# Fitting an antibody to an ArsR-type helix-turn-helix domain

A lone tryptophan, set on a strand just past an arginine-rich loop, marks one end of the site considered here; a helix bearing asparagine, tyrosine and lysine forms the other. The target is an HTH arsR-type domain-containing protein from Actinomycetes, and the binder is an antibody Fv.

Target sequence: MTLTRAERIELLQAVADPVRWAVLEELADTTKCVCDIRKRVPVPANLLSYHLKVLRDTGLVTATRRGRWIDYALADDARRLMHAALPGGPAEGPA

Starting binder: VH: DVQLKQSGPGLVQPSQSLSITCTVSGFSLESNDVHWVRQSPGKGLEWLGVIETFGETEYNAAFISRLTISKDNSKSQVFFKMNSLQANDTGIYYCGRARLPGYIEYWGQGTSVTVSS VL: DIQMTQTTSSLSASLGDRVTISCRASQDVYNLLNWYQQKPDGTVKLLIYYANKLQSGVPSRFSGSGSGTDYSLTISNLEQEDIATYFCQQNLNYPATFGGGTKLEIK

This is the structural model for those sequences.
Amino acid sequence: MTLTRAERIELLQAVADPVRWAVLEELADTTKCVCDIRKRVPVPANLLSYHLKVLRDTGLVTATRRGRWIDYALADDARRLMHAALPGGPAEGPA
Amino acid sequence: DVQLKQSGPGLVQPSQSLSITCTVSGFSLESNDVHWVRQSPGKGLEWLGVIETFGETEYNAAFISRLTISKDNSKSQVFFKMNSLQANDTGIYYCGRARLPGYIEYWGQGTSVTVSS
Amino acid sequence: DIQMTQTTSSLSASLGDRVTISCRASQDVYNLLNWYQQKPDGTVKLLIYYANKLQSGVPSRFSGSGSGTDYSLTISNLEQEDIATYFCQQNLNYPATFGGGTKLEIK
Repeated sequence: MTLTRAERIELLQAVADPVRWAVLEELADTTKCVCDIRKRVPVPANLLSYHLKVLRDTGLVTATRRGRWIDYALADDARRLMHAALPGGPAEGPA
Repeated sequence: DVQLKQSGPGLVQPSQSLSITCTVSGFSLESNDVHWVRQSPGKGLEWLGVIETFGETEYNAAFISRLTISKDNSKSQVFFKMNSLQANDTGIYYCGRARLPGYIEYWGQGTSVTVSS
Repeated sequence: DIQMTQTTSSLSASLGDRVTISCRASQDVYNLLNWYQQKPDGTVKLLIYYANKLQSGVPSRFSGSGSGTDYSLTISNLEQEDIATYFCQQNLNYPATFGGGTKLEIK
């Protein structure tokens, strides 16, 4: 999978936020709902929902409905995408 | 494309009830909240309430005693009912779609409501 | 409830001008602050969300700024179609309250 420079910058910008960084750490090994994420990332619920949207829109996080809850998880390829976003990564194609 | 189309009565007598149906297309009520907002001549926009994806509601405390919001996901319809209307309830009533709590991305065309004196 | 204040109720400007509309929240809203445009015909659309993010389809001459309790909407290179009333709104807590509006006229 080849990422454009713009896509790589967008991915890096999504990670480069204190709240989103903490969220990615909380989701590294487990699926969590908003309330469980908030136990270790204590920000207002609507602010967390905004940051989860940013992470989901960039493909780093997935949302799955579980009854009345929405569970969030690190996307299966999130670590690969973050590595590919770094300058000089495999997403750079020949000109 | 996302659309919210509103229907309901334009003239209401005092103490009567207002009912507005918001029919939506281009999105699912199972993954989007629908908010209700009004504008009266003496005030700007007032947030009235929301029906959330799982059917839970939140209401502005000023209206909670006389406002009911409900929906039918299979018909893509949201229902707004407000009882005991008075002259100061005259205004334009809007429904609106939100994927995230409270930020209303798309608005219906508005329903003009006049409470006769 | 969080109170949203737009102290300027109306504003006149010339075509091509840069216009700034202010909004103040009664408490920190953590950039959960949105701007809406209401046209004279009653049509409402979202312009800016999360204080400074441009909604899809909105011209780039619109921008938002601010943090904490103080926020602004800026319209650069004012156009005739920008005749409207502009509202701020917080979405930190319900009720998701609106400012009183600023009516923009072109003169």

Nothing here is measured: structures and binding effects alike come from a model. H: and L: mark the binder's heavy and light chains, numbered sequentially rather than by an antibody scheme; unprefixed residues belong to the target. Each candidate is built from, and compared with, the parent sequence, the best design so far.

## Candidate 1

What follows from L:Leu32→Ser, L:Tyr49→Arg and L:Tyr50→Phe?

Prediction: The modelled interface deteriorates sharply, leaving no reliable pose. In the parent, L:Leu32 packs against Asn46 and Leu47, framework L:Tyr49 against Tyr50, and L:Tyr50 against Leu47 and Tyr50. Serine and arginine probably cover this largely nonpolar helical patch poorly.

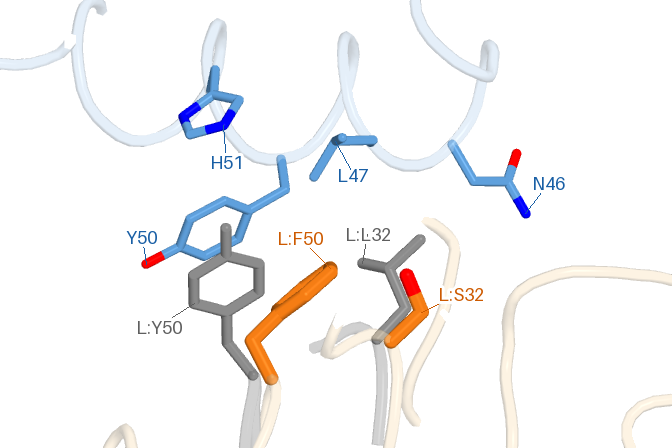
L:Tyr50→Phe and L:Leu32→Ser overlaid near Asn46, Leu47 and Tyr50, with old side chains gray, new ones orange and target residues blue. Throughout, dashed lines are the polar contacts of just the one model drawn; only those that persist from model to model count as bonds in the text.

## Candidate 2

How do H:Phe54→Tyr, L:Leu92→Met and L:Asn93→Tyr fare?

Prediction: Predicted affinity falls steeply, and the binder cannot be placed with confidence. The parent's H:Phe54 rests against Arg65 and Arg68, while L:Leu92 meets Pro44 and makes a backbone hydrogen bond to Asn46. L:Asn93 only grazes Asn46, so tyrosine there may crowd it.

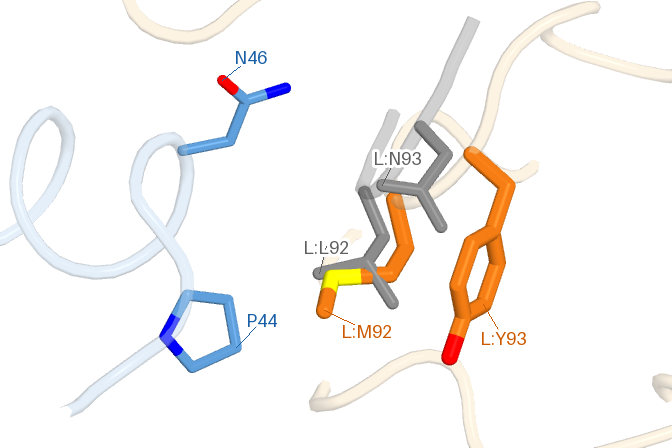
L:Leu92→Met and L:Asn93→Tyr overlaid beside Pro44 and Asn46.

## Candidate 3

What happens with H:Glu56→Gln and H:Pro101→His?

Prediction: This is a poorer predicted binder, and it docks differently. Neutral glutamine gives up the salt bridge to Arg68 and merely brushes Arg56. Histidine trades proline's packing against Asn46 for a backbone hydrogen bond to Tyr50. Either loss could unsettle the original pose.

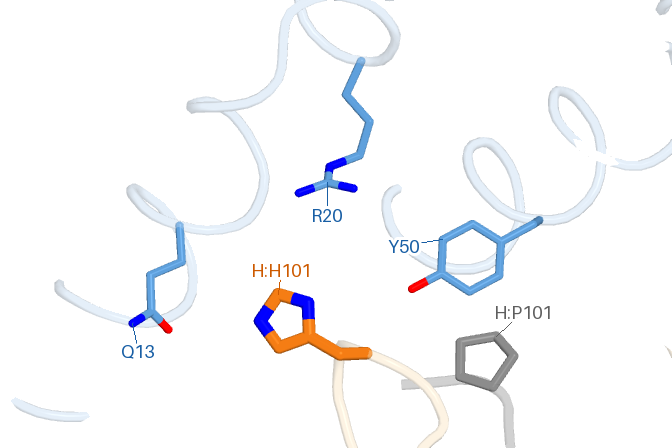
H:Pro101→His overlaid near Gln13, Arg20 and Tyr50.

## Candidate 4

What about H:Glu56→Tyr, H:Pro101→Asn and L:Lys53→Met?

Prediction: The combination is computed to be highly unfavorable, with no dependable pose. It removes Arg68's acidic partner and the rigid CDR-H3 proline beside Asn46. These are likelier causes than L:Lys53, which hardly reaches Tyr50.

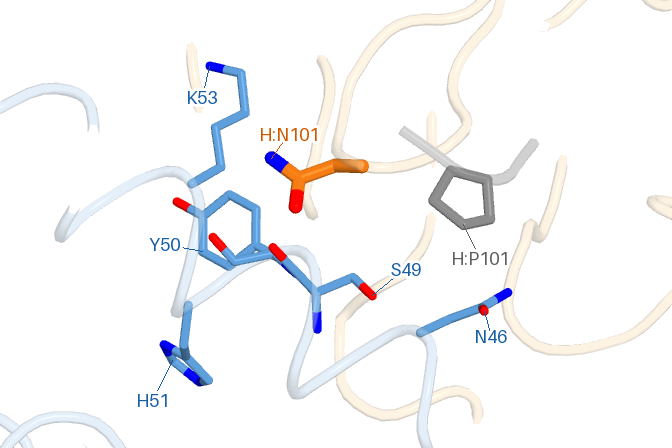
H:Pro101→Asn overlaid near Asn46, Ser49 and Tyr50.

## Candidate 5

How does H:Glu56→Asp combine with L:Tyr50→Phe?

Prediction: The pair is predicted to boost binding and becomes the parent sequence. Phenylalanine keeps the ring against Leu47 and Tyr50 without the hydroxyl. Aspartate stays negative but, being shorter, only skims Arg68 here. The contacts do not explain the gain.

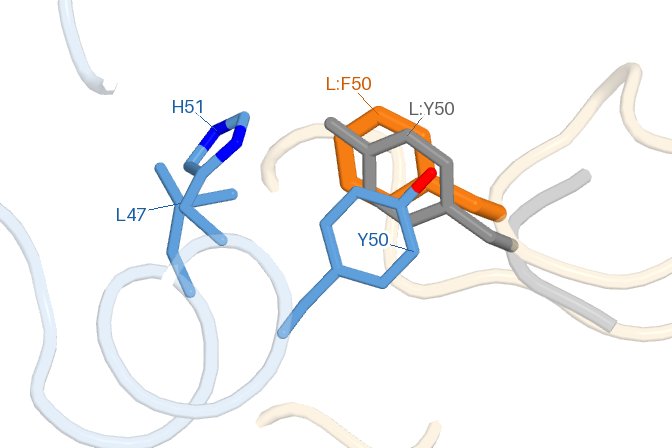
L:Tyr50→Phe beside Leu47, Tyr50 and His51.

## Candidate 6

What is the effect of H:Glu30→Ile, H:Thr53→Gln and H:Arg99→Ala?

Prediction: The modelled interface improves, and all three are carried forward. Alanine removes a positive charge close to Lys53, plausibly relieving repulsion. Formerly without steady contacts, H:30 now makes a backbone hydrogen bond to Arg65, and H:53 lightly touches Arg65 and Ile70. H:Phe54 also gains a backbone hydrogen bond to Arg68.

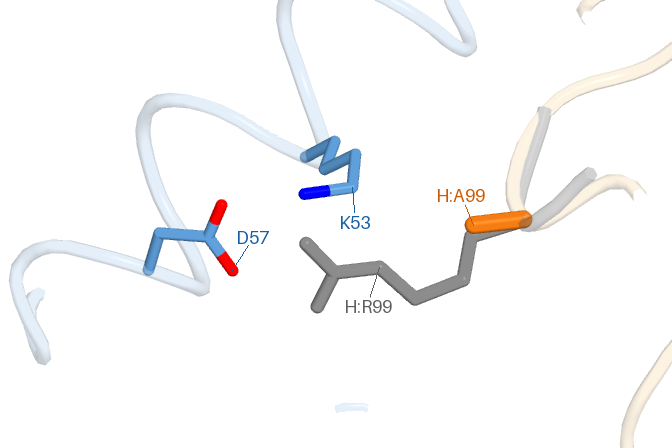
H:Arg99→Ala near Lys53 and Asp57.

## Candidate 7

Where do H:Leu100→Ile, L:Tyr30→Ala and L:Asn91→Ile lead?

Prediction: They are predicted to diminish binding greatly, and no trustworthy pose emerges. The parent's H:Leu100 lies against Ser49, Tyr50 and Lys53, and L:Asn91 makes a backbone hydrogen bond to Asn46. Alanine cannot replace L:Tyr30's ring over Pro44 and Leu47, one plausible cause.

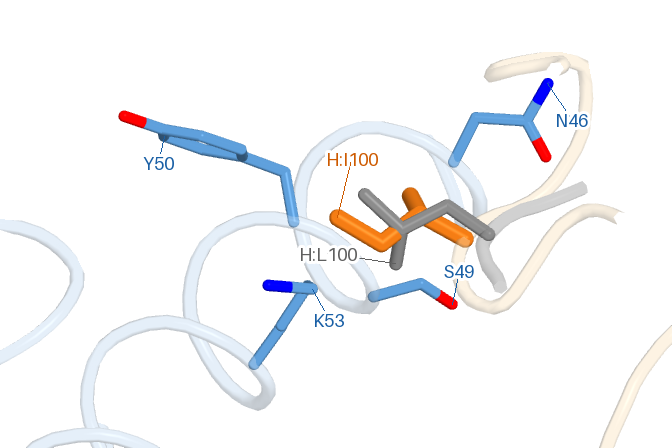
H:Leu100→Ile near Ser49, Tyr50 and Lys53.

## Candidate 8

What results from H:Ile30→Glu, H:Asp56→Trp and L:Asn91→Tyr?

Prediction: Predicted affinity falls. Tryptophan packs against Arg68 but forfeits the salt bridge that aspartate makes in the current parent. H:30 loses its bond to Arg65, and H:Phe54 loses both packing and hydrogen bonding with Arg68. L:Tyr91 keeps the Asn46 bond, suggesting the damage lies around the arginines.

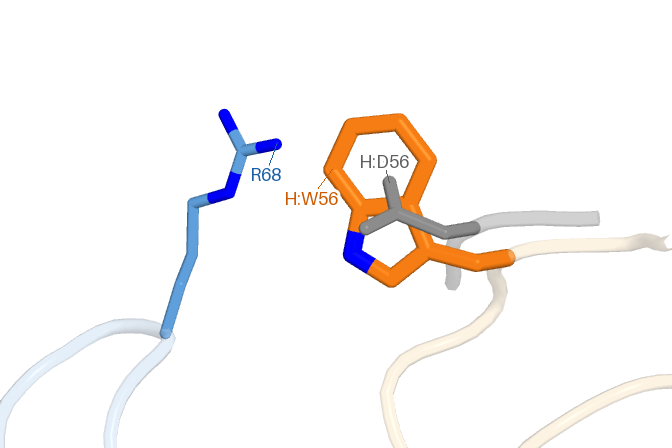
H:Asp56→Trp beside Arg68.

## Candidate 9

How do H:Gln53→Thr, H:Thr57→Lys and L:Phe50→Tyr compare with the parent?

Prediction: The set is computed to be unfavorable. Threonine no longer reaches Ile70, and neighboring H:Phe54 loses its backbone bond to Arg68, so glutamine may help position CDR-H2. H:57 makes no steady contact either way, and L:50 keeps its packing.

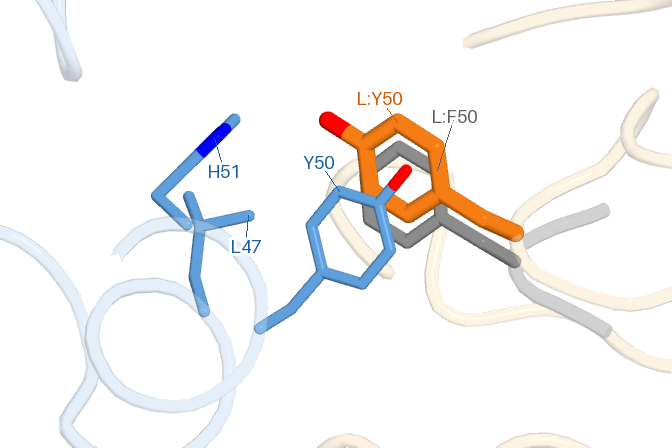
L:Phe50→Tyr beside Leu47, Tyr50 and His51.

## Candidate 10

What comes of H:Leu100→Ile, H:Tyr103→Glu and L:Tyr49→Asn?

Prediction: This is a better predicted binder and becomes the parent sequence. Isoleucine holds Tyr50 and Lys53, while H:Pro101 picks up the packing against Ser49. L:49 still just grazes Tyr50. H:103 has no steady contact before or after, though its new negative charge may suit this basic site.

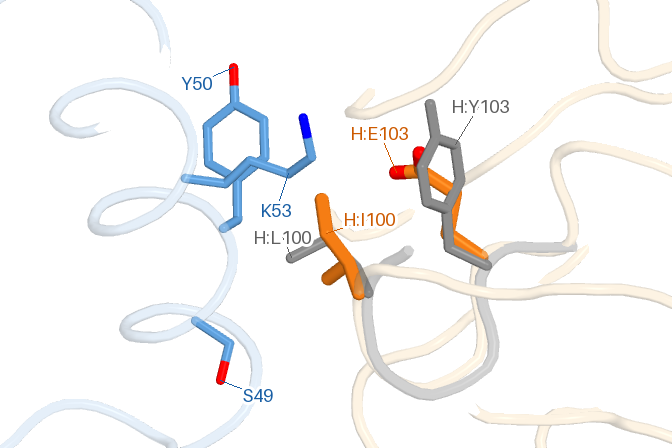
H:Leu100→Ile and H:Tyr103→Glu with Ser49, Tyr50 and Lys53.

## Candidate 11

What do H:Phe54→Trp and L:Asn91→Phe do?

Prediction: The modelled interface deteriorates severely, without a credible pose. The parent's H:Phe54 now nestles among Arg65, Arg68, Trp69 and Ile70, where a larger ring may not fit. Phenylalanine also adds bulk at L:91, which bonds to Asn46.

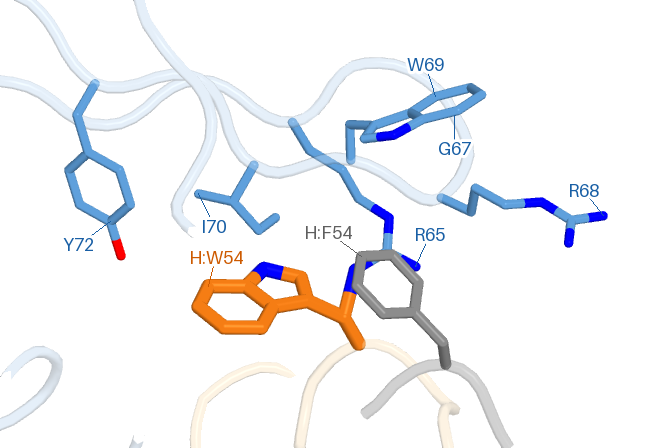
H:Phe54→Trp among Arg65, Arg68, Trp69 and Ile70.

## Candidate 12

How does the binder respond to H:Phe54→Tyr, H:Ile100→Asp and L:Asn91→Thr?

Prediction: It is a far poorer predicted binder. Tyrosine retains only Arg65 of phenylalanine's partners. Aspartate packs against Lys53 but leaves Tyr50, which probably prefers a hydrocarbon neighbor. The H:Ile30 bond to Arg65 and H:Pro101 packing against Ser49 also disappear, although L:Thr91 keeps the Asn46 bond.

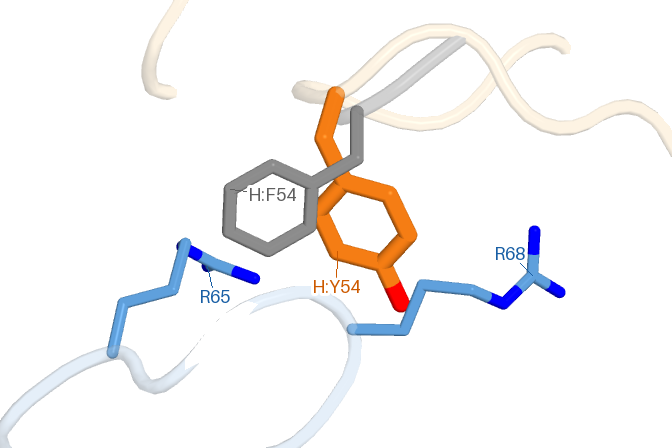
H:Phe54→Tyr overlaid beside Arg65 and Arg68.

## Candidate 13

What if H:Phe54→Trp accompanies L:Asn91→Ala?

Prediction: The pair is predicted to diminish binding. Tryptophan packs against Arg68 alone and loses the backbone bond to it, while alanine preserves the bond to Asn46. The setback is milder than in candidate 11, which differs only at L:91, so alanine seems better tolerated there than phenylalanine.

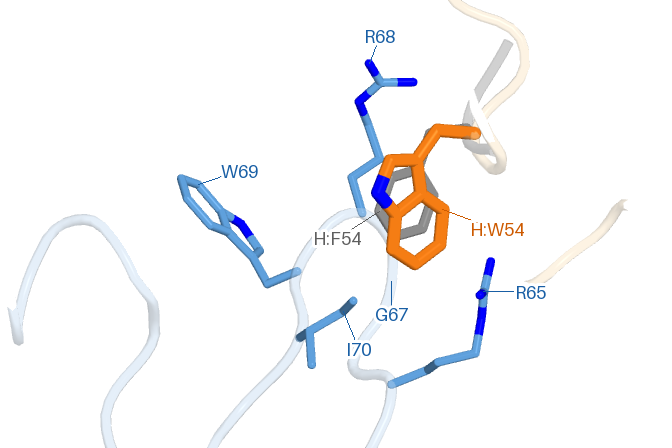
H:Phe54→Trp near Arg65, Arg68, Trp69 and Ile70.

## Candidate 14

What changes with H:Ile30→Tyr, H:Ser31→Asn and L:Phe50→Tyr?

Prediction: Predicted affinity is about the same, and the parent stays. H:Tyr30 adds packing and another hydrogen bond to Arg65, H:31 still only brushes Arg65, and L:Tyr50 adds a hydrogen bond to His51. The new bonds may merely replace bonds to water.

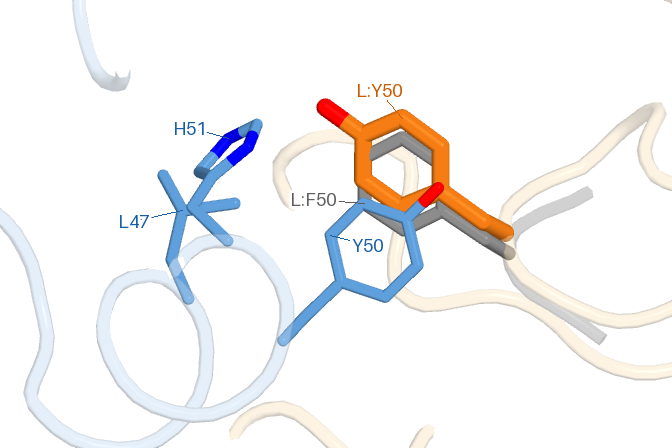
L:Phe50→Tyr with Leu47, Tyr50 and His51.

## Candidate 15

How do H:Phe54→Val, H:Pro101→Asp and L:Leu92→Tyr perform?

Prediction: Predicted affinity falls drastically, and the pose is uncertain. Valine is probably too small to span Arg65, Arg68, Trp69 and Ile70. Aspartate puts a charge where proline meets Asn46 and Ser49, and tyrosine enlarges the residue against Pro44. Any of these could contribute.

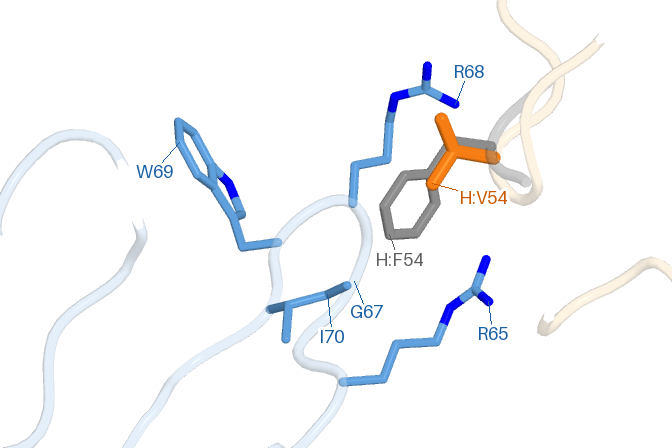
H:Phe54→Val overlaid near Arg65, Arg68, Trp69 and Ile70.

## Candidate 16

What follows from H:Ile30→Leu, H:Ile100→Leu and L:Asn91→Pro?

Prediction: The modelled interface deteriorates. The backbone bonds to Arg65 and Asn46 survive, H:Leu100 regains Ser49, and L:Leu32 gains Tyr50. However, L:Tyr30 loses Pro44 and L:Phe50 loses Leu47. Proline in CDR-L3 may shift the light chain's fit against the helix.

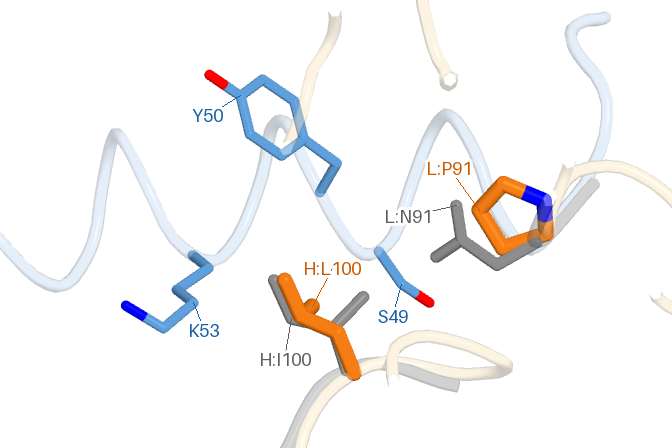
H:Ile100→Leu and L:Asn91→Pro with Ser49, Tyr50 and Lys53.

## Candidate 17

What is the effect of H:Ala99→Gln with L:Phe50→Tyr?

Prediction: Computed binding is essentially unchanged, so the parent is retained. Glutamine packs against Lys53, which alanine scarcely reaches, without restoring the positive charge. Tyrosine covers Leu47 and Tyr50 as phenylalanine does. Both positions appear to allow some choice.

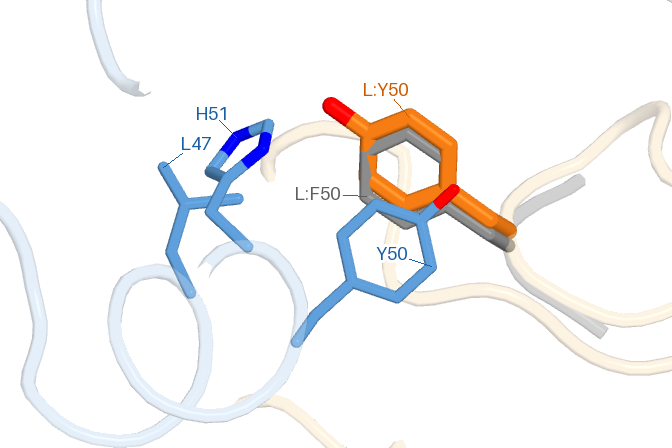
L:Phe50→Tyr near Leu47, Tyr50 and His51.

## Candidate 18

How do L:Tyr30→Arg and L:Phe50→Gln fare?

Prediction: The pair is computed to be strongly unfavorable, yielding no convincing pose. The parent's two rings share Leu47, with L:Tyr30 also covering Pro44 and L:Phe50 covering Tyr50. Flexible polar side chains probably cannot reproduce that nonpolar packing.

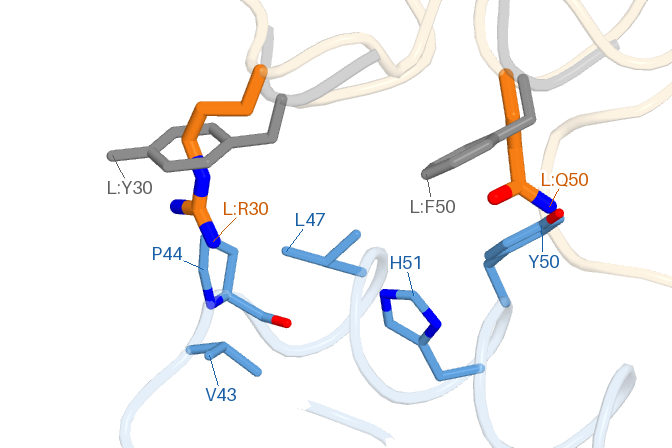
L:Phe50→Gln and L:Tyr30→Arg overlaid near Pro44, Leu47 and Tyr50.

## What the predictions favor

Candidate 10, which accumulates the substitutions of candidates 5 and 6, is the best overall. It is a far better predicted binder than the start, with a confidently modelled interface.

Final binder: VH: DVQLKQSGPGLVQPSQSLSITCTVSGFSLISNDVHWVRQSPGKGLEWLGVIEQFGDTEYNAAFISRLTISKDNSKSQVFFKMNSLQANDTGIYYCGRAAIPGEIEYWGQGTSVTVSS VL: DIQMTQTTSSLSASLGDRVTISCRASQDVYNLLNWYQQKPDGTVKLLINFANKLQSGVPSRFSGSGSGTDYSLTISNLEQEDIATYFCQQNLNYPATFGGGTKLEIK

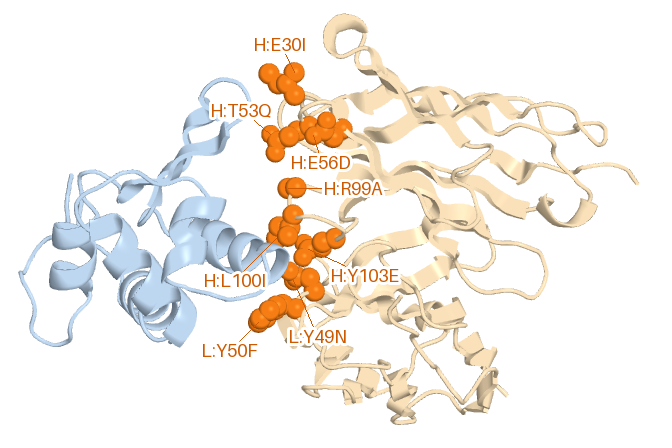
The final complex, with the target pale blue, the binder pale orange and side chains that differ from the start as orange spheres.

Because substitutions come in groups, most preferences for single positions are inferences. Around the target's arginines, the predictions favor phenylalanine at H:54, an acid at H:56 opposite Arg68, and a backbone bond from H:30 to Arg65, seen with isoleucine, leucine or tyrosine.

Along the helix, they favor an uncharged H:99 near Lys53, an aliphatic H:100 against Tyr50 and Lys53, and proline at H:101 against Asn46 and Ser49. Pro44, Leu47 and Tyr50 suit nonpolar cover from L:Tyr30, L:Leu32, L:Leu92 and either phenylalanine or tyrosine at L:50. L:Asn91 and L:Leu92 supply backbone bonds to Asn46.

The predictions argue against positive charge beside Lys53, resizing H:Phe54, and small or polar replacements for the rings around Leu47. They also favor leaving L:Asn91 alone: every candidate that replaces it is a poorer predicted binder, even when the Asn46 bond survives.